# Side-chain swaps in a minibinder against an ArsR-family regulator

The target was a DNA-binding transcriptional regulator of the ArsR family from Actinomycetes, possibly a single domain of the full protein.

Target sequence: MTDFDADSWAARFTLLSDPTRLRLVAEMHAHPGSTVAELAAAVGITENAASQSIRALRDQGWVRSEKAGRMVRYEVVGDAIVHRILHDIIGVGHIAPGHGHDHAHP

Starting minibinder, 92 residues: HPPRRPTLSRDELEDLITQFLHELYHAEDKGDDREAREVLRDLRAEVSKADNPRARFVARELEAVVRQPGLSAEEIVAGVERILEAVEAMPQ

Folding the sequences together gives this model.
Amino acid sequence: MTDFDADSWAARFTLLSDPTRLRLVAEMHAHPGSTVAELAAAVGITENAASQSIRALRDQGWVRSEKAGRMVRYEVVGDAIVHRILHDIIGVGHIAPGHGHDHAHP
Amino acid sequence: HPPRRPTLSRDELEDLITQFLHELYHAEDKGDDREAREVLRDLRAEVSKADNPRARFVARELEAVVRQPGLSAEEIVAGVERILEAVEAMPQ
């Protein structure tokens, strides 16, 4: 890789300047395979609002969809750099030190 | 007294189209034009269950896309996105 893609990364980080998008990404990171309805419920927003954010996140390379039967499930893209960034800055619960559990823990 | 007939509000139409857009995005990512056409037909079928002017408009627009059977998944996504924009532009 001869050049890092500054334009792409700038657009990707611009999307994360929104707290709702950050919460959605954090939720998808902690619970890979969530549907739009599940993500909307987890973040406390409408399905339409969640979908608008997820569409933008997909377009800018933060998340992707997988289909299992009739369900479209979302996860963070498989890029190692993306996973490291999210791990270090969002603090999703399933790998956070000191808590020892994912954030769905009762 | 509000009508008891099946209807889709503007928000419900947007939500329904958006849910199906996510299946279309998945089909586009795989280059699966047949899956995209099936999803499009399913969306039209779901919208057609509603009996209100906004739903009828969306059903007609979806039919116009469905009638073009040579479309790629990418073209279907673009068509459905245009329909969503039209719904967003509707008067309340």

The target's site spanned helices bearing V36, E47, S51, R55 and R58, strands bearing S65, K67, V72 and Y74, and a loop bearing R70. All structures and binding outcomes were computed from a model's assessment of the interface, and none was measured.

Each variant was built on and compared with the working design, the best one up to that point. Residues below belong to the binder unless assigned to the target.

## T to S at position 18, E to G at 23, E to N at 88

In the first helix, T18 rested against target S51, while E23 formed a salt bridge with target K67 and touched target V72. E88 only grazed target Q52. Predicted affinity fell, and no reliable binding pose emerged. Glycine removed a charge pair and may have loosened the helix, although its effect was not isolated.

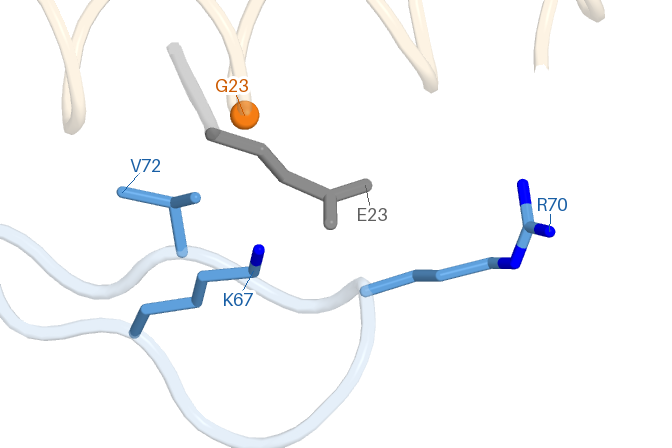
E to G at position 23 near target K67, R70 and V72, with the old side chain gray, the new one orange and target residues blue. These views use one predicted model apiece and draw its polar contacts as dashes; the text goes by what most predictions agree on, which may be fewer bonds.

## Q to R at position 19, H to Y at 22, H to E at 26

All three original residues made hydrogen bonds: Q19 to target E47, H22 to target S51 and Y74, and H26 to target S65. Predicted binding was weaker, and the binder's placement was uncertain. The swaps probably disrupted polar contacts along this face of the first helix.

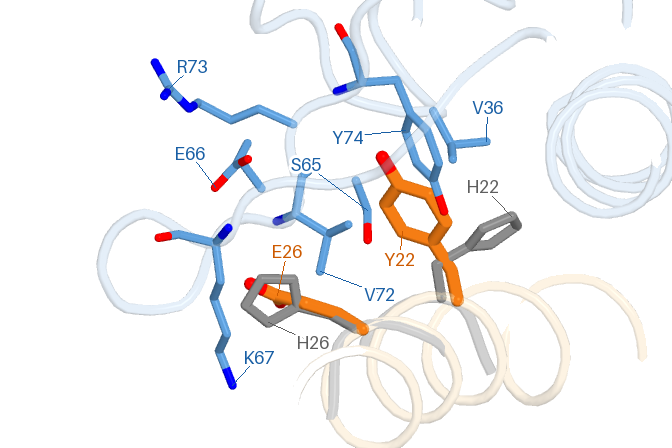
H to Y at position 22 and H to E at 26, overlaid on the earlier pose near target S65, K67 and Y74.

## E to Y at position 35

E35 reached from the second helix to pair with target K67. The variant was inferior by the score and had no dependable pose. A neutral aromatic ring presumably could not replace a carboxylate's attraction to lysine.

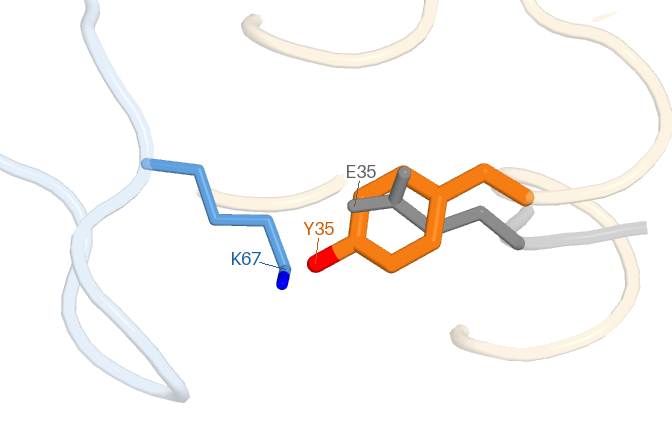
E to Y at position 35 beside target K67.

## Y to V at position 25, D to N at 29, E to K at 81

Y25 lay against target R55 and R58, hydrogen bonding to the former. Salt bridges joined D29 to target R58 and E81 to target R55. The predicted effect was negative, with the new contacts unresolved. Losing a ring and two acids while adding a lysine likely suited these arginines poorly.

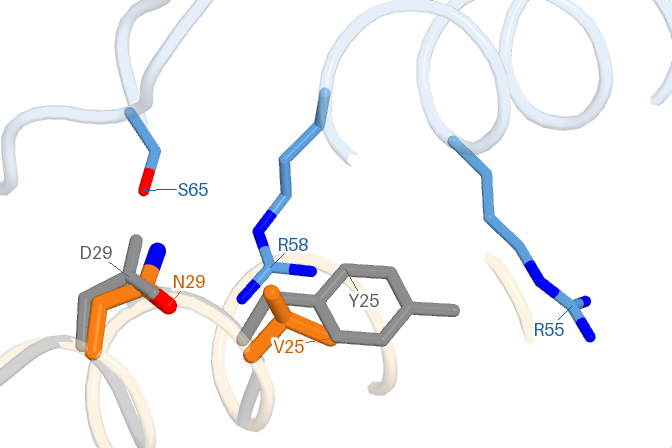
Y to V at position 25 and D to N at 29, overlaid on the earlier pose near target R55 and R58.

## L to F at position 21, E to H at 23, E to L at 28

L21 brushed target R55, while E23 and E28 paired with target K67 and R58, respectively. Predicted affinity decreased, and the complex could not be placed confidently. Removal of the acids was a plausible cause, though the larger phenylalanine may have contributed.

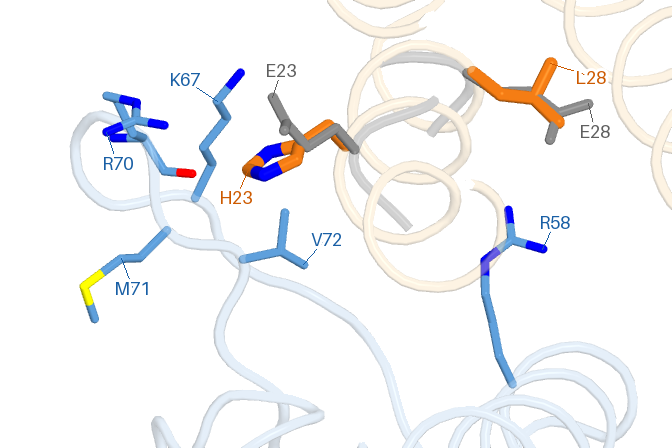
E to H at position 23 and E to L at 28, overlaid on the earlier pose near target R58 and K67.

## E to D at position 14, E to S at 23, E to A at 35

E14 scarcely reached target N48, whereas E23 and E35 both formed salt bridges with target K67. Binding was predicted to be weaker, with no settled pose. The likeliest explanation was that the lysine lost both acidic partners.

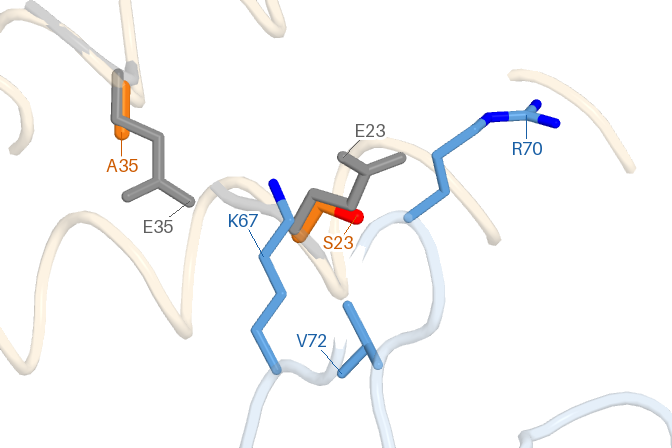
E to S at position 23 and E to A at 35, overlaid on the earlier pose near target K67 and R70.

## T to Q at position 18

T18 sat against target S51. Predicted affinity was essentially unchanged, and the swap was not kept. The longer glutamine touched and hydrogen bonded to target N48 and S51. Such bonds may only have repaid the cost of displacing water and ordering a flexible side chain.

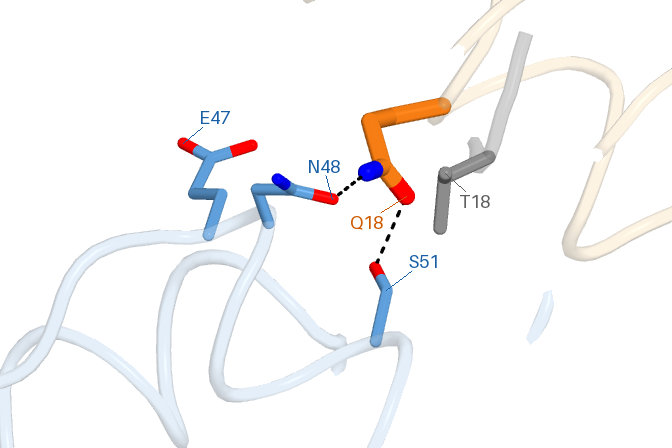
T to Q at position 18 near target E47, N48 and S51.

## H to Y at position 22

H22 nestled among target V36, S51, I54 and Y74, hydrogen bonding to the serine and tyrosine. With this swap alone, predicted affinity fell and the pose became uncertain. Tyrosine was probably too long to reproduce the fit and bonding geometry of the compact imidazole ring.

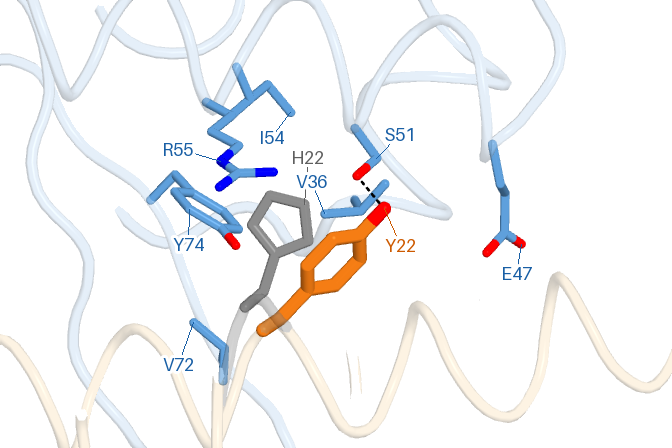
H to Y at position 22 among target V36, S51, I54 and Y74.

## E to Q at position 23

E23 paired with target K67 and leaned on target V72. The swap had a negative predicted effect and left no reliable pose. Because glutamine is nearly the same shape as glutamate, the result pointed to charge as the important property here.

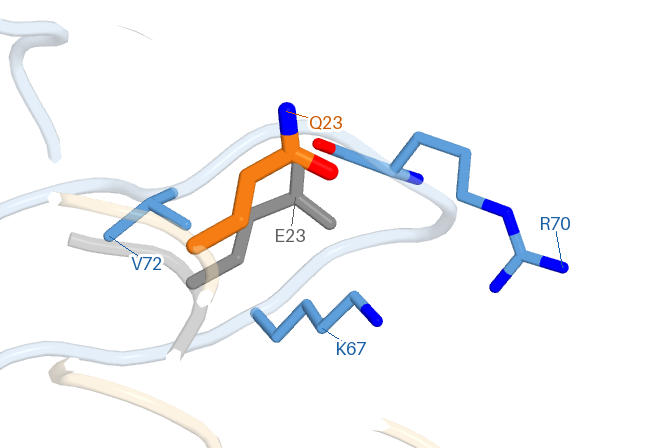
E to Q at position 23 near target K67, R70 and V72.

## E to R at position 14, E to Q at 28, E to R at 81

E14 lay at the fringe near target N48, while E28 and E81 formed salt bridges with target R58 and R55, respectively. This combination was inferior by the score, and its contacts could not be assigned. A more positive binder may have been repelled by the target's arginines.

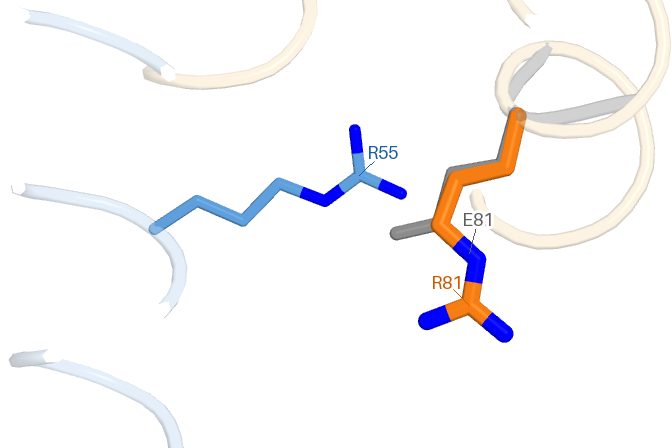
E to R at position 81, overlaid on the earlier pose beside target R55.

## D to E at position 29

D29, in the first helix, formed a salt bridge with target R58. Predicted affinity rose, and this variant replaced the starting sequence as the working design. E29 lay along target R58 and hydrogen bonded to both the backbone and side chain of target S65. The extra methylene apparently let the carboxylate reach the strand.

Elsewhere, E28 gained a salt bridge with target R55, and new hydrogen bonds linked the Y25 backbone to target R58 and E88 to target N48. Packing was lost between E23 and target V72 and between Y25 and target R58.

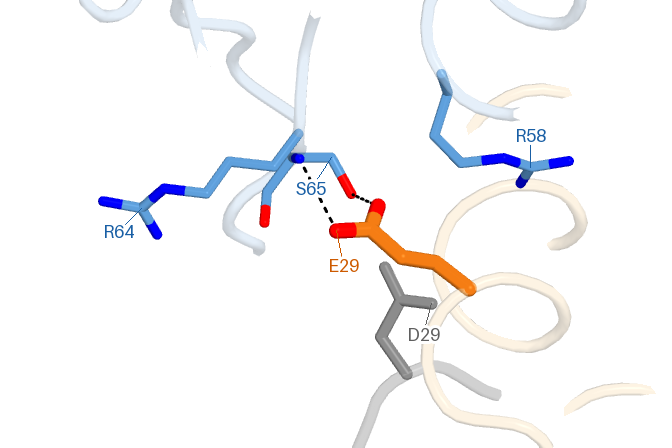
D to E at position 29 near target R58, R64 and S65.

## E to Q at position 28

E28 now bridged target R55 and R58. Predicted binding was far weaker, and no trustworthy pose remained. An amide can hydrogen bond but cannot balance neighbouring positive charges, which likely explained the size of the loss.

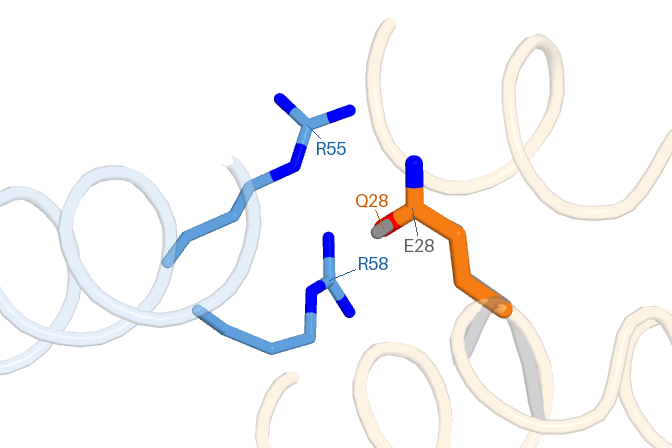
E to Q at position 28, overlaid on the earlier pose near target R55 and R58.

## H to W at position 22, E to T at 23, E to Y at 35

H22 occupied the pocket formed by target V36, S51, V72 and Y74. E23 paired with target K67 and R70, and E35 with target K67. Predicted affinity decreased sharply, leaving the binding mode undefined. Tryptophan may have crowded the pocket while the other swaps removed the nearby charge pairs.

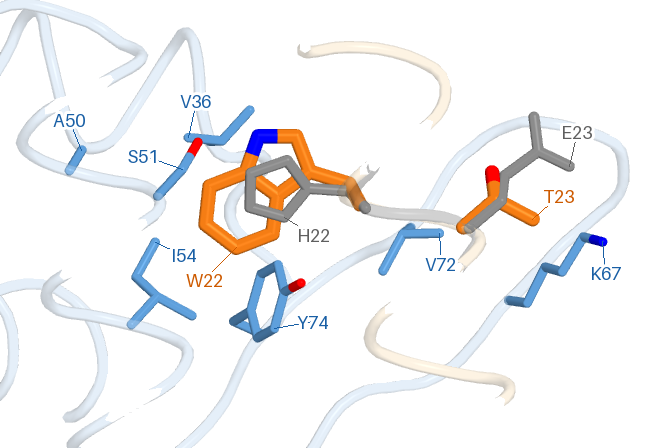
H to W at position 22 and E to T at 23, overlaid on the earlier pose near target V36, S51, K67 and Y74.

## D to R at position 15, Y to F at 25, V to I at 77

D15 sat close to the like-charged target E47. Y25 rested on target S51 and R55, and V77, in the fourth helix, only skimmed target R55. Predicted affinity increased greatly, and all three swaps entered the working design.

R15 made no persistent target contact, F25 kept the tyrosine's packing and backbone hydrogen bond to target R58, and I77 pressed against target R55. Relief of charge repulsion, removal of a hydroxyl with no target partner and fuller packing could each have helped, but no variant separated them.

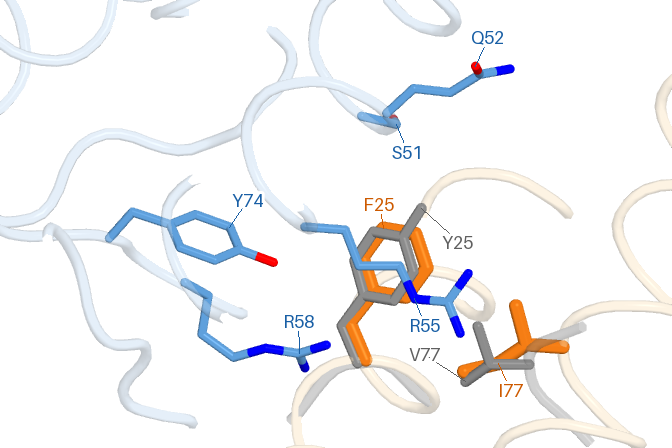
Y to F at position 25 and V to I at 77 near target S51, R55 and R58.

## E to D at position 29, P to A at 53, A to R at 64

E29 contacted target R58 and R64 and hydrogen bonded to target S65. P53 and A64, in the third helix, had no lasting target contacts. The predicted effect was strongly negative. D29 retained only packing against target R58, and the other new residues stayed off the interface. Shorter reach was the likely cause, although effects on the binder's fold could not be excluded.

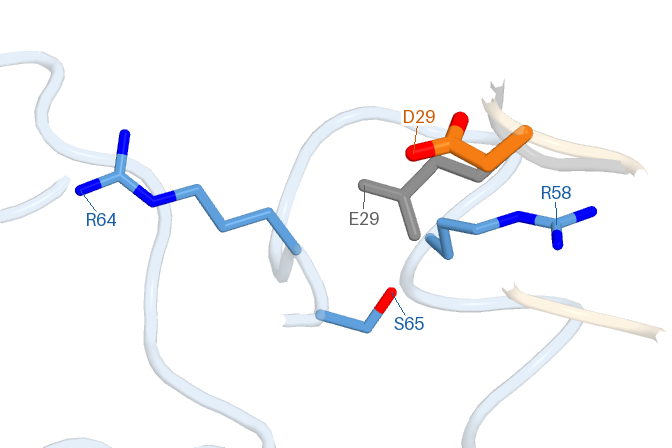
E to D at position 29 near target R58, R64 and S65.

## R to H at position 15, H to L at 22, F to W at 25

R15 had no stable target partner, H22 hydrogen bonded to target S51 and Y74, and F25 lay on target S51 and R55. The variant was far inferior by the score.

L22 touched target V36 and V72 but lacked the histidine's hydrogen bonds. W25 kept the phenylalanine's contacts, while I77 lost its packing on target R55. New hydrogen bonds from H15 and Q19 to target E47, and a salt bridge from E29 to target R58, apparently could not offset these losses.

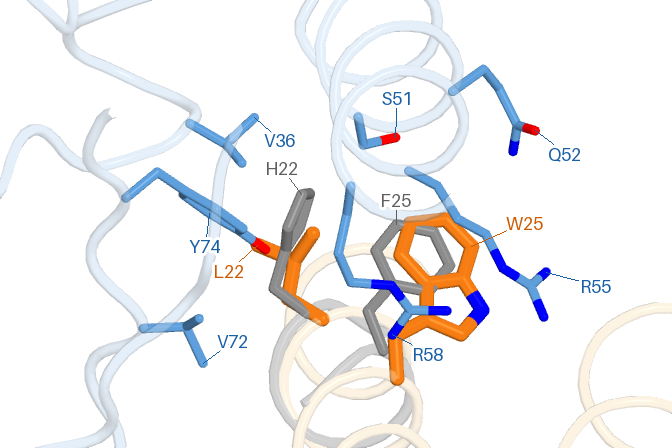
H to L at position 22 and F to W at 25 near target V36, S51, R55 and Y74.

## R to N at position 15, E to A at 28, E to D at 29

R15 made no regular contact, E28 paired with target R55 and R58, and E29 bonded to target S65. Predicted affinity fell steeply. N15 remained unengaged, A28 hardly reached target R58, and I77 no longer packed against target R55. D29 formed a salt bridge with target R58 but missed the strand, probably a poor exchange for the contacts of both glutamates.

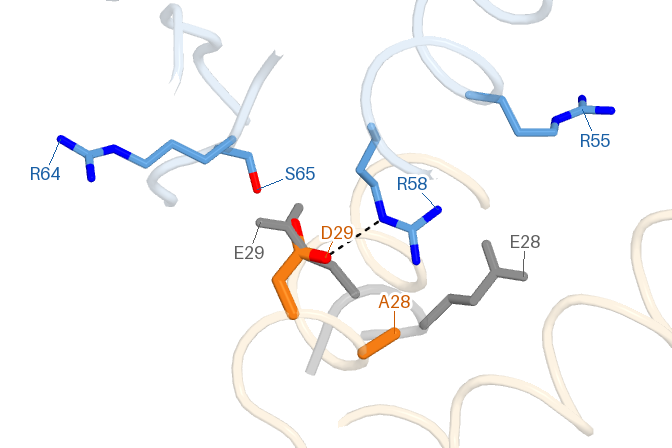
E to A at position 28 and E to D at 29 near target R55, R58 and S65.

## F to W at position 25, E to M at 35, D to A at 42

F25 rested against target S51 and R55. From the second helix, E35 and D42 formed salt bridges with target K67 and R70, respectively. Binding was predicted to be much weaker.

M35 and A42 made only glancing contact with those partners. W25 lay on target R55 and R58, and packing was lost between E29 and target R58 and between I77 and target R55. Both the missing charges and the bulkier ring may have mattered.

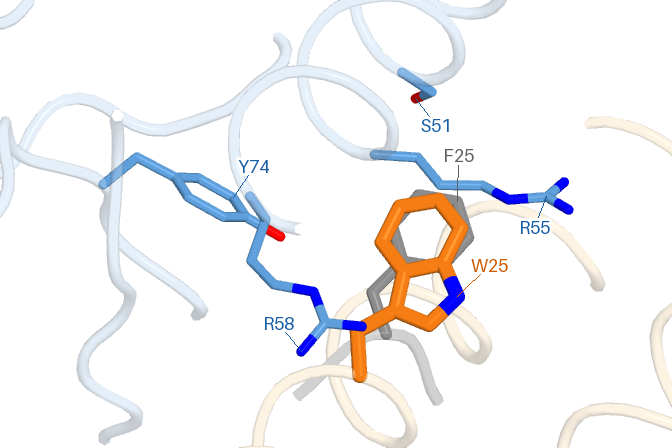
F to W at position 25 near target S51, R55 and R58.

## E to V at position 29

E29 lay along target R58 and R64 and hydrogen bonded to target S65. Predicted affinity decreased. V29 touched only target R58, although H22 gained packing on target I54 and E88 on target N48. Valine, short and nonpolar, presumably lacked both the reach and the chemistry to engage the strand.

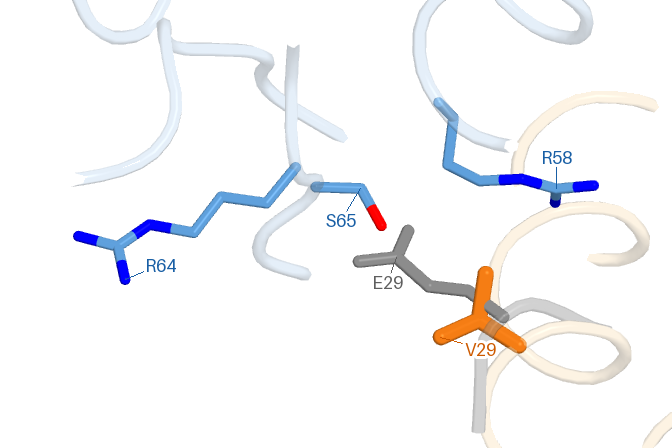
E to V at position 29 near target R58, R64 and S65.

## The final design and what the predictions favored

The best design carried D to R at position 15, Y to F at 25, D to E at 29 and V to I at 77. Its predicted binding was far stronger than that of the starting design, and its interface was modelled with confidence.

Final sequence: HPPRRPTLSRDELERLITQFLHELFHAEEKGDDREAREVLRDLRAEVSKADNPRARFVARELEAVVRQPGLSAEEIIAGVERILEAVEAMPQ

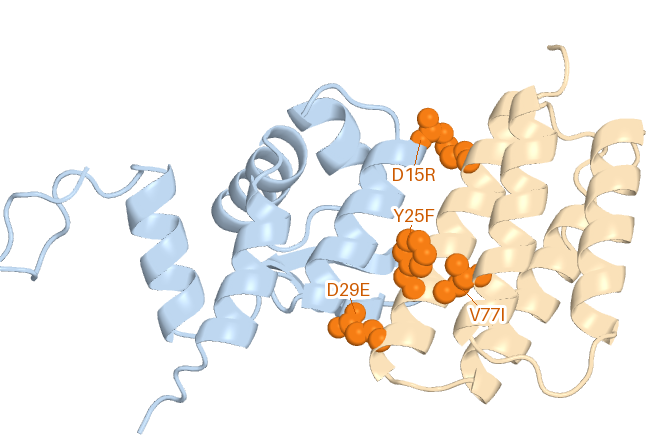
The final complex, with the target pale blue, the binder pale orange and side chains that differ from the start as orange spheres.

The predictions favored a binder that met this basic site with well-placed acids, chiefly from its first helix. Single swaps supported glutamate at position 23 for target K67 and R70, at 28 for target R55 and R58, and at 35 for target K67. At position 29 they favored glutamate, long enough to hydrogen bond to target S65, over aspartate or valine. Histidine fared best at position 22, where it combined a compact ring with hydrogen bonds to target S51 and Y74.

Support for F25 and I77 around target R55, for H26 beside target S65, for D42 beside target R70 and for avoiding an acid at position 15 came only from combined swaps and was less certain. The predictions argued against neutralizing the acids that face the target's basic residues, even with glutamine, against shortening residue 29, and against larger rings at position 22 and possibly 25. Extra hydrogen bonds from position 18 brought no predicted gain.